# Substitutions in a Minibinder Against a DUF2591 Domain-Containing Protein

The target is a DUF2591 domain-containing protein from Pseudomonadota.

Target sequence: MAYQLHIERDPSISLDEWRAAILGQASLKEDEHPVTSVNPVTGERISIPGRPGDVAVLVDGEWIKAFSWNQGRASFNAPRNLSAVDPTMAAAMQLAVALSAVIRGDEGEVYPLAG

Starting binder sequence: SRVLDRLSPKRRRKFEKLARPMVKFLRRNGYDPESPRFKRGAKEFFDDNLEGWKALLDDLGDEVNFRDVNNNSLAIDIFFLIFLAAVEEFEADQ

All structures and binding outcomes here are a computer model's predictions, not measurements.

Step 1. With the starting binder as the baseline, the first substitution is leucine 84 to isoleucine, at a position in helix 4 that makes no consistent contact with the target. The predicted effect is neutral, and leucine is retained. Ile84 also stays clear of the target, so exchanging one hydrophobic isomer for another probably matters little, although binder Tyr31 now touches target Met1.

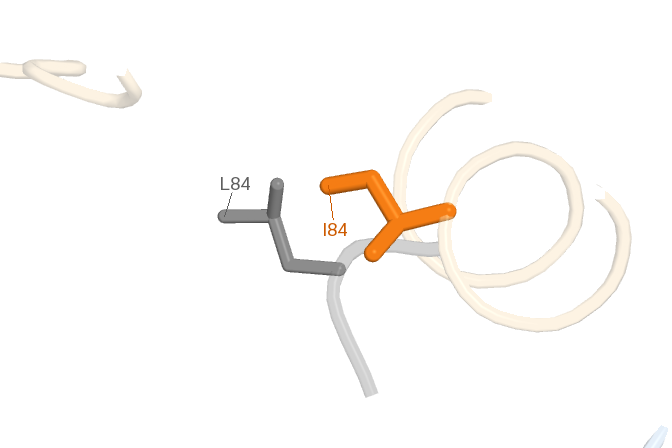
Leucine 84 to isoleucine, with the old side chain gray and the new one orange; target residues, blue in close-ups, are too distant to appear here. Here and below, any dashes link polar atoms that lie close in one sampled model; only those that persist from model to model count as bonds in the text.

Step 2. Binder Pro36, in helix 2, rests against target Asp106 and Glu107. Changing proline 36 to glutamate gives a large predicted loss, and the baseline stands. The model cannot place this variant reliably, so its contacts are unknown. A carboxylate beside two acidic residues would plausibly be repelled, and proline's backbone rigidity may also be missed.

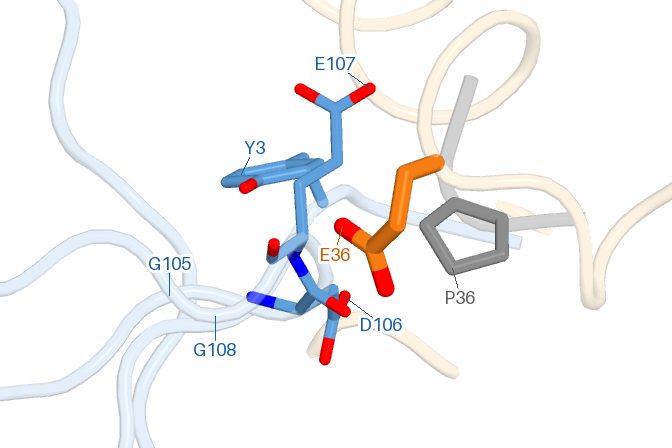
Proline 36 to glutamate, with the variant overlaid on the baseline pose near target Tyr3, Asp106 and Glu107.

Step 3. The substitution of arginine 40 to tyrosine alters a helix 2 residue that hydrogen-bonds to target Tyr3 and forms salt bridges with target Glu107 and Glu109. The variant underperforms in silico and is set aside. No trustworthy bound arrangement emerges. Tyrosine apparently fails to make up for arginine's interactions, though this alone does not show that the charge is essential.

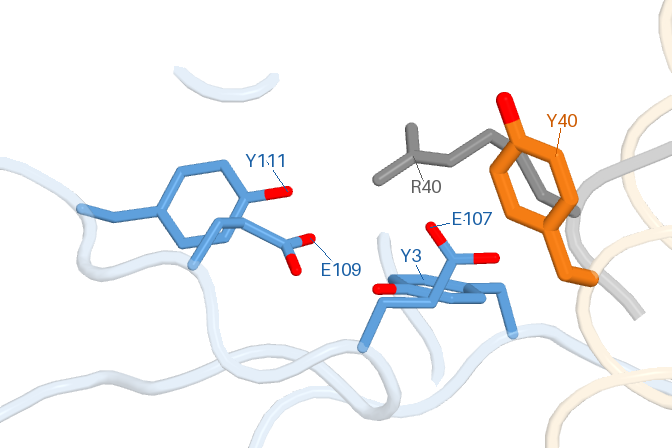
Arginine 40 to tyrosine, with target Tyr3, Glu107, Glu109 and Tyr111.

Step 4. In helix 4, binder Ile82 makes a hydrophobic contact with target Val41. Changing isoleucine 82 to serine is expected to enhance affinity greatly, and the variant becomes the baseline. Ser82 lies against target Asn39, binder Arg11 gains hydrogen bonds to the backbone of target Pro40 and Val41, and binder Val3 reaches target Thr42. Packing is lost between binder Arg40 and target Glu107, and between binder Glu63 and target Val38. The smaller side chain probably lets the target's Pro40–Thr42 loop settle against the binder.

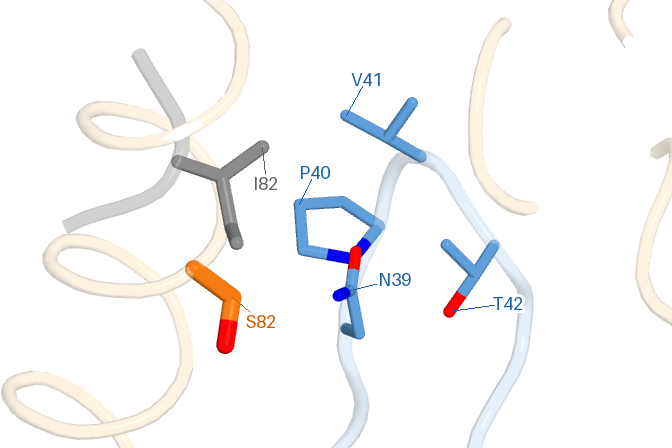
Isoleucine 82 to serine, with target Asn39, Pro40, Val41 and Thr42.

Step 5. Binder Phe15 touches target Val41 from helix 1, and this step changes phenylalanine 15 to aspartate. The predicted effect is strongly negative, so phenylalanine stays. The variant's position on the target is uncertain. A likely cause is that a short, charged side chain cannot cover valine's nonpolar surface and is costly to bury beside it.

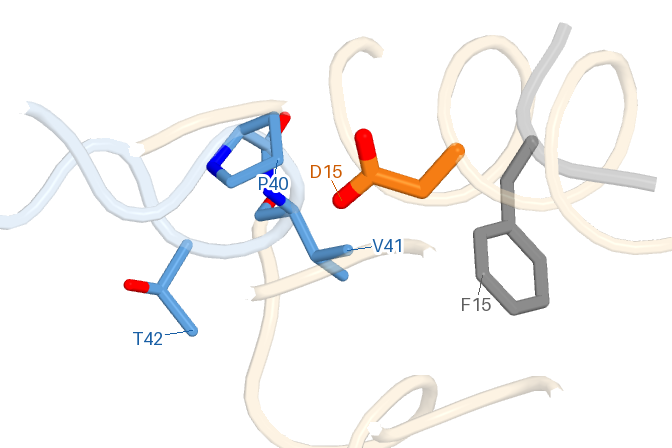
Phenylalanine 15 to aspartate, with the variant overlaid on the baseline pose near target Pro40, Val41 and Thr42.

Step 6. The substitution of isoleucine 76 to phenylalanine enlarges a helix 4 residue that contacts target Ala2. The result is a predicted gain, and Phe76 joins Ser82 in the baseline. The ring spans target Met1 and Ala2, suggesting that it covers the target's N-terminal residues more fully. Other contacts shift too: binder Glu44 gains a salt bridge with target Arg80 and binder Leu57 meets target Val38, while binder Val3 leaves target Thr42.

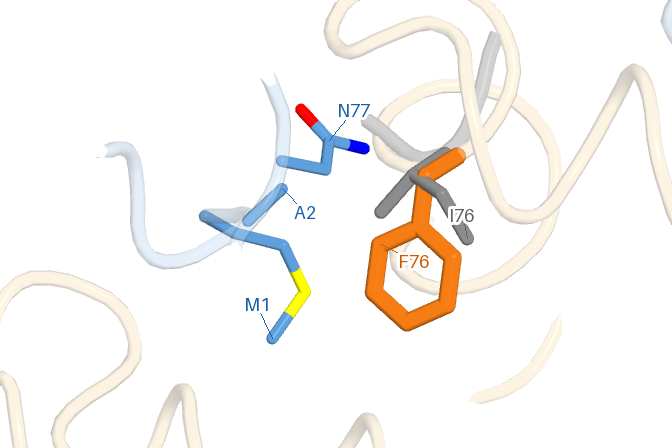
Isoleucine 76 to phenylalanine, with target Met1, Ala2 and Asn77.

Step 7. Binder Leu81, also in helix 4, sits against target Met1. With the change of leucine 81 to proline, the design underperforms in silico by a wide margin and is dropped. Pro81 has no stable contact with the target, and the salt bridge from binder Glu44 to target Arg80 disappears amid other rearrangements. Proline lacks the amide hydrogen needed for helical hydrogen bonding, so it probably distorts a helix that carries much of the interface.

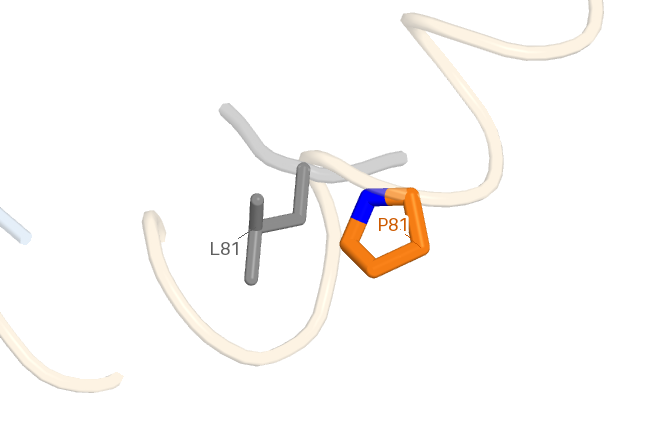
Leucine 81 to proline, with the earlier binder overlaid on the variant's pose and no target residue near enough to draw.

Step 8. Near the binder's N-terminus, the loop residue Val3 contacts target Val41. Changing valine 3 to alanine leaves predicted binding about the same, and the baseline keeps valine. Ala3 still reaches target Val41, which suggests that valine's extra methyl groups contribute little.

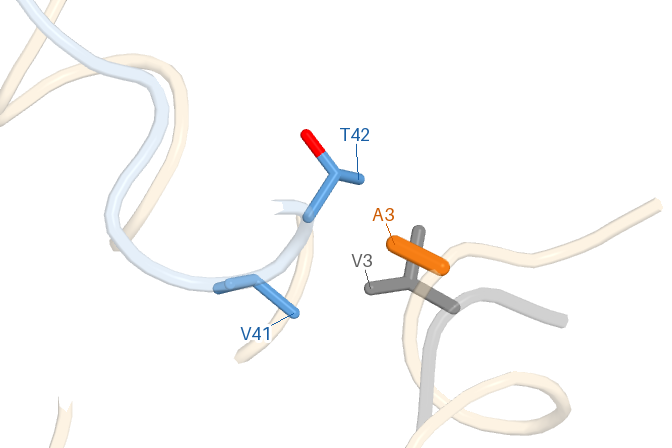
Valine 3 to alanine, with target Val41 and Thr42.

Step 9. The substitution of aspartate 77 to glutamate lengthens a helix 4 side chain that touches target Met1 and hydrogen-bonds to the backbone of target Met1 and Ala2. No appreciable change is predicted, and aspartate remains. Glu77 still touches Met1 but lacks the hydrogen bonds, and binder Leu81 loses its own contact with that residue. The contacts do not explain why these losses are tolerated.

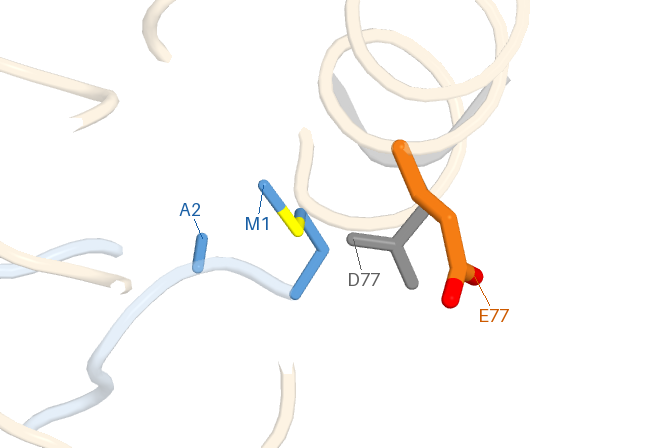
Aspartate 77 to glutamate, with target Met1 and Ala2.

Step 10. Binder Asp62 lies in a loop and only grazes target Arg45. On changing aspartate 62 to valine, the variant roughly matches the baseline in silico and is not adopted. Val62 makes fuller contact with Arg45, while binder Leu60 loses touch with target Gly43. The two differences may offset each other.

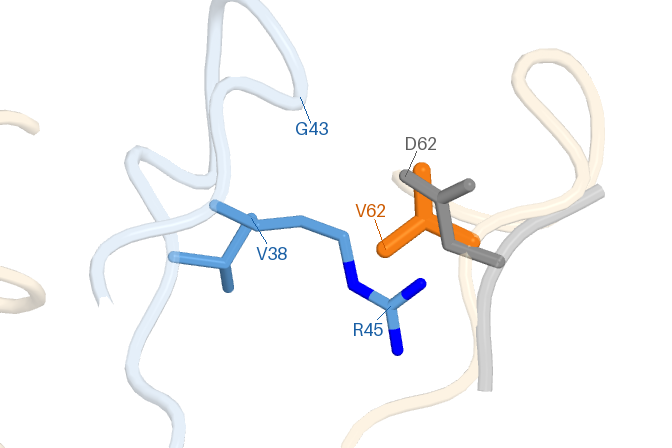
Aspartate 62 to valine, with target Val38, Gly43 and Arg45.

Step 11. In helix 3, binder Asn70 forms a backbone hydrogen bond with target Asn77. For asparagine 70 to glutamate, the predicted effect is positive, and the substitution is carried forward with Phe76 and Ser82. Glu70 preserves the hydrogen bond and adds a salt bridge to target Arg80, which gives up its bridges to binder Glu44 and Asp48. Binder Lys43 also regains contact with target Tyr3 and meets target Ala78. Position 70 may offer the arginine a better-placed negative charge.

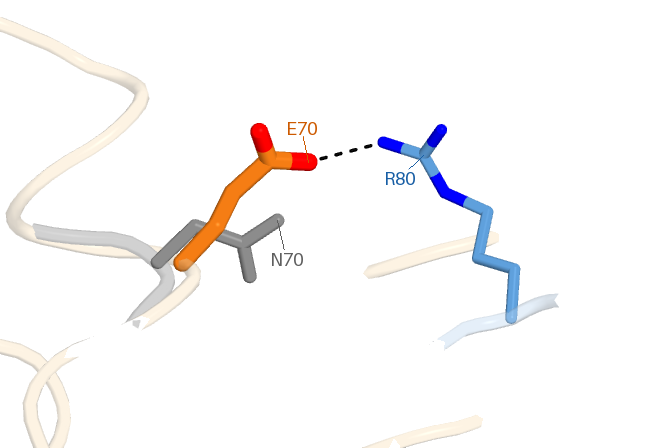
Asparagine 70 to glutamate, with target Arg80.

Step 12. Aspartate 62 to valine is now tested on the baseline containing Glu70, where this loop aspartate has no persistent target contact. Affinity is expected to stay about level, so Asp62 is kept. Val62 again leans on target Arg45. Among other shifts, binder Asp48 recovers its salt bridge with target Arg80, but binder Arg11 loses its hydrogen bond to target Pro40, apparently an even trade.

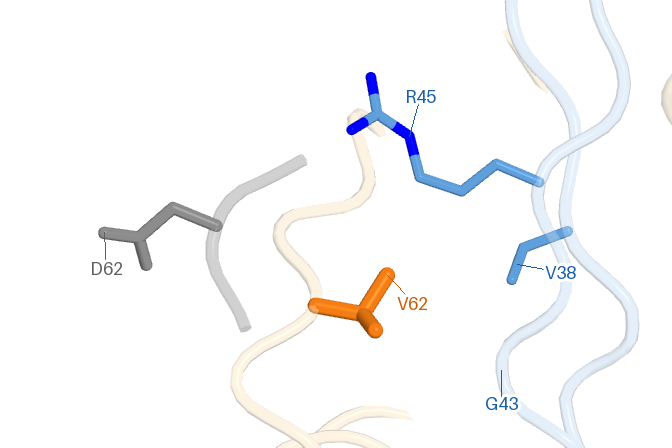
Aspartate 62 to valine, with the earlier binder overlaid on the variant's pose near target Val38, Gly43 and Arg45.

Step 13. Binder Leu56, in helix 2, fits against the ring of target Pro40. Changing leucine 56 to tyrosine is expected to reduce affinity, and the baseline holds. Tyr56 only brushes target Pro40 and Val41, and binder Leu50 loses contact with target Arg80. The larger, more rigid side chain probably cannot follow this loop's surface as closely as leucine does.

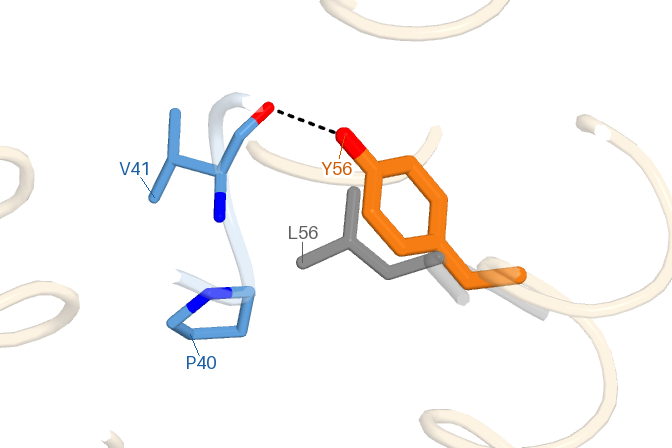
Leucine 56 to tyrosine, with target Pro40 and Val41.

Step 14. The substitution of leucine 50 to valine shortens a helix 2 side chain that lies along target Arg80. Neither a gain nor a loss is predicted, and leucine stays. Val50 scarcely reaches the arginine, implying that close packing at this position adds little.

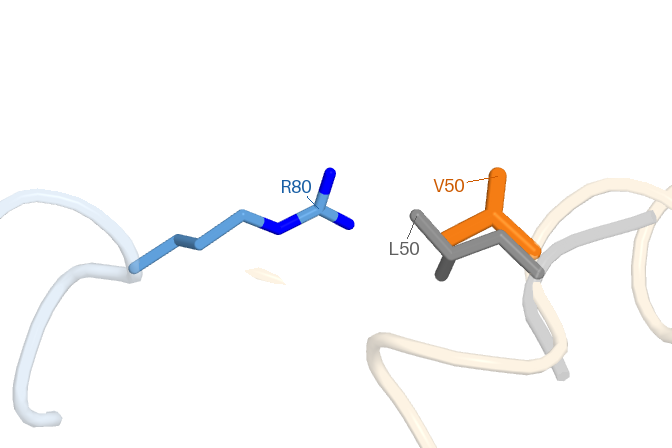
Leucine 50 to valine, with target Arg80.

Step 15. Binder Arg40 still hydrogen-bonds to target Tyr3 and pairs with target Glu107 and Glu109. This step changes arginine 40 to tryptophan. The variant performs on a par with the baseline in silico, so arginine is retained. Trp40 gives up those polar interactions and rests against target Tyr3 and Ala78, while binder Lys43 loses contact with Tyr3. The broad indole ring may compensate through packing in a way that the tyrosine of step 3 cannot, although the two are tested on different baselines.

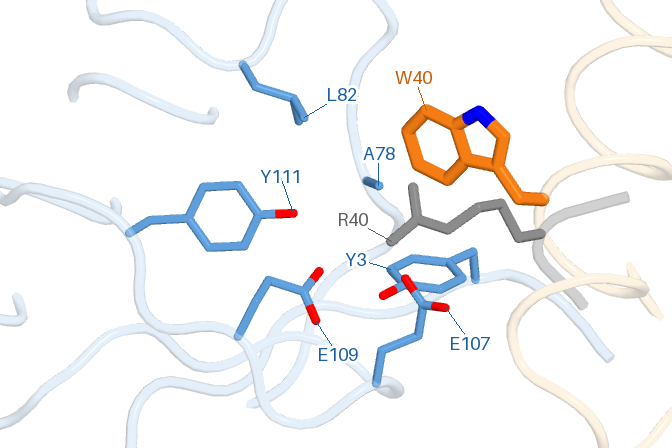
Arginine 40 to tryptophan, with target Tyr3, Ala78, Glu107 and Glu109.

Step 16. Changing leucine 50 to arginine puts a positive charge on the helix 2 residue that contacts target Arg80. The predicted effect is negligible, and the baseline is unchanged. Binder Arg50 sits close to the target's like charge without evident penalty, perhaps because both side chains are flexible and water can screen them.

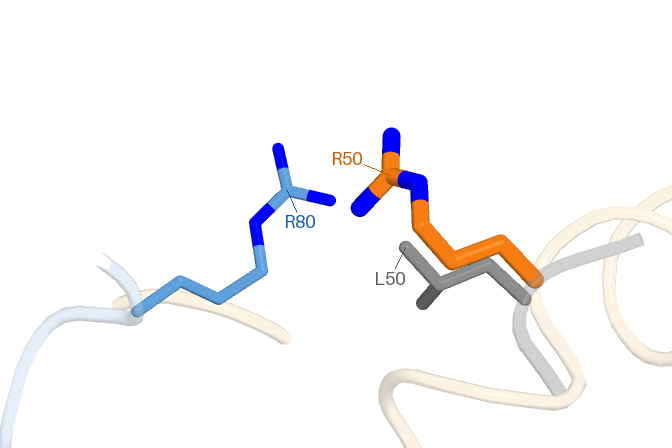
Leucine 50 to arginine, with target Arg80.

The best design of the series is the baseline set in step 11, which combines isoleucine 82 to serine, isoleucine 76 to phenylalanine and asparagine 70 to glutamate. It far outperforms the starting binder in silico, and its interface is predicted with confidence.

Final binder sequence: SRVLDRLSPKRRRKFEKLARPMVKFLRRNGYDPESPRFKRGAKEFFDDNLEGWKALLDDLGDEVNFRDVENNSLAFDIFFLSFLAAVEEFEADQ

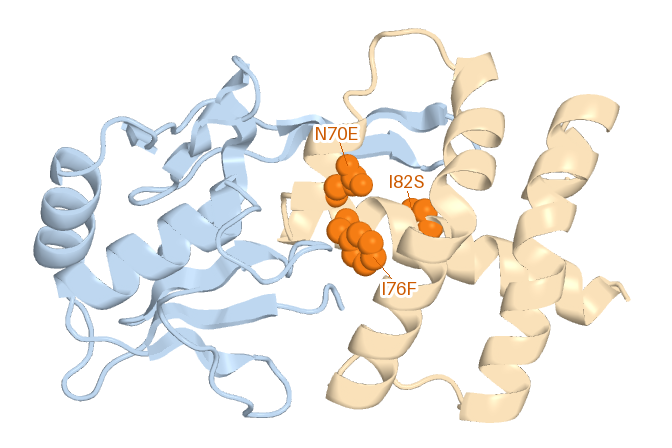
The final complex, with the target pale blue, the binder pale orange and the substituted side chains Glu70, Phe76 and Ser82 as orange spheres.

The predictions favor a binder that gives the target's Pro40–Thr42 loop a close but uncrowded fit. That means a small residue such as serine at binder position 82, nonpolar support from Phe15 and Leu56, and Arg11 within reach of the loop's backbone. At the target's N-terminus, they favor an aromatic ring at binder position 76 and an intact helix 4 bearing Leu81. Target Arg80 is best served by glutamate at binder position 70. Near target Tyr3 and the acidic Asp106–Glu109 loop, they favor proline at binder position 36, while position 40 accepts either salt-bridging arginine or closely packed tryptophan.

The choices to avoid in the binder, by these predictions, are acidic side chains at positions 15 and 36, proline at 81 and, less severely, tyrosine at 40 or 56. Binder positions 3, 50, 62, 77 and 84 tolerate the substitutions tried, with no predicted gain.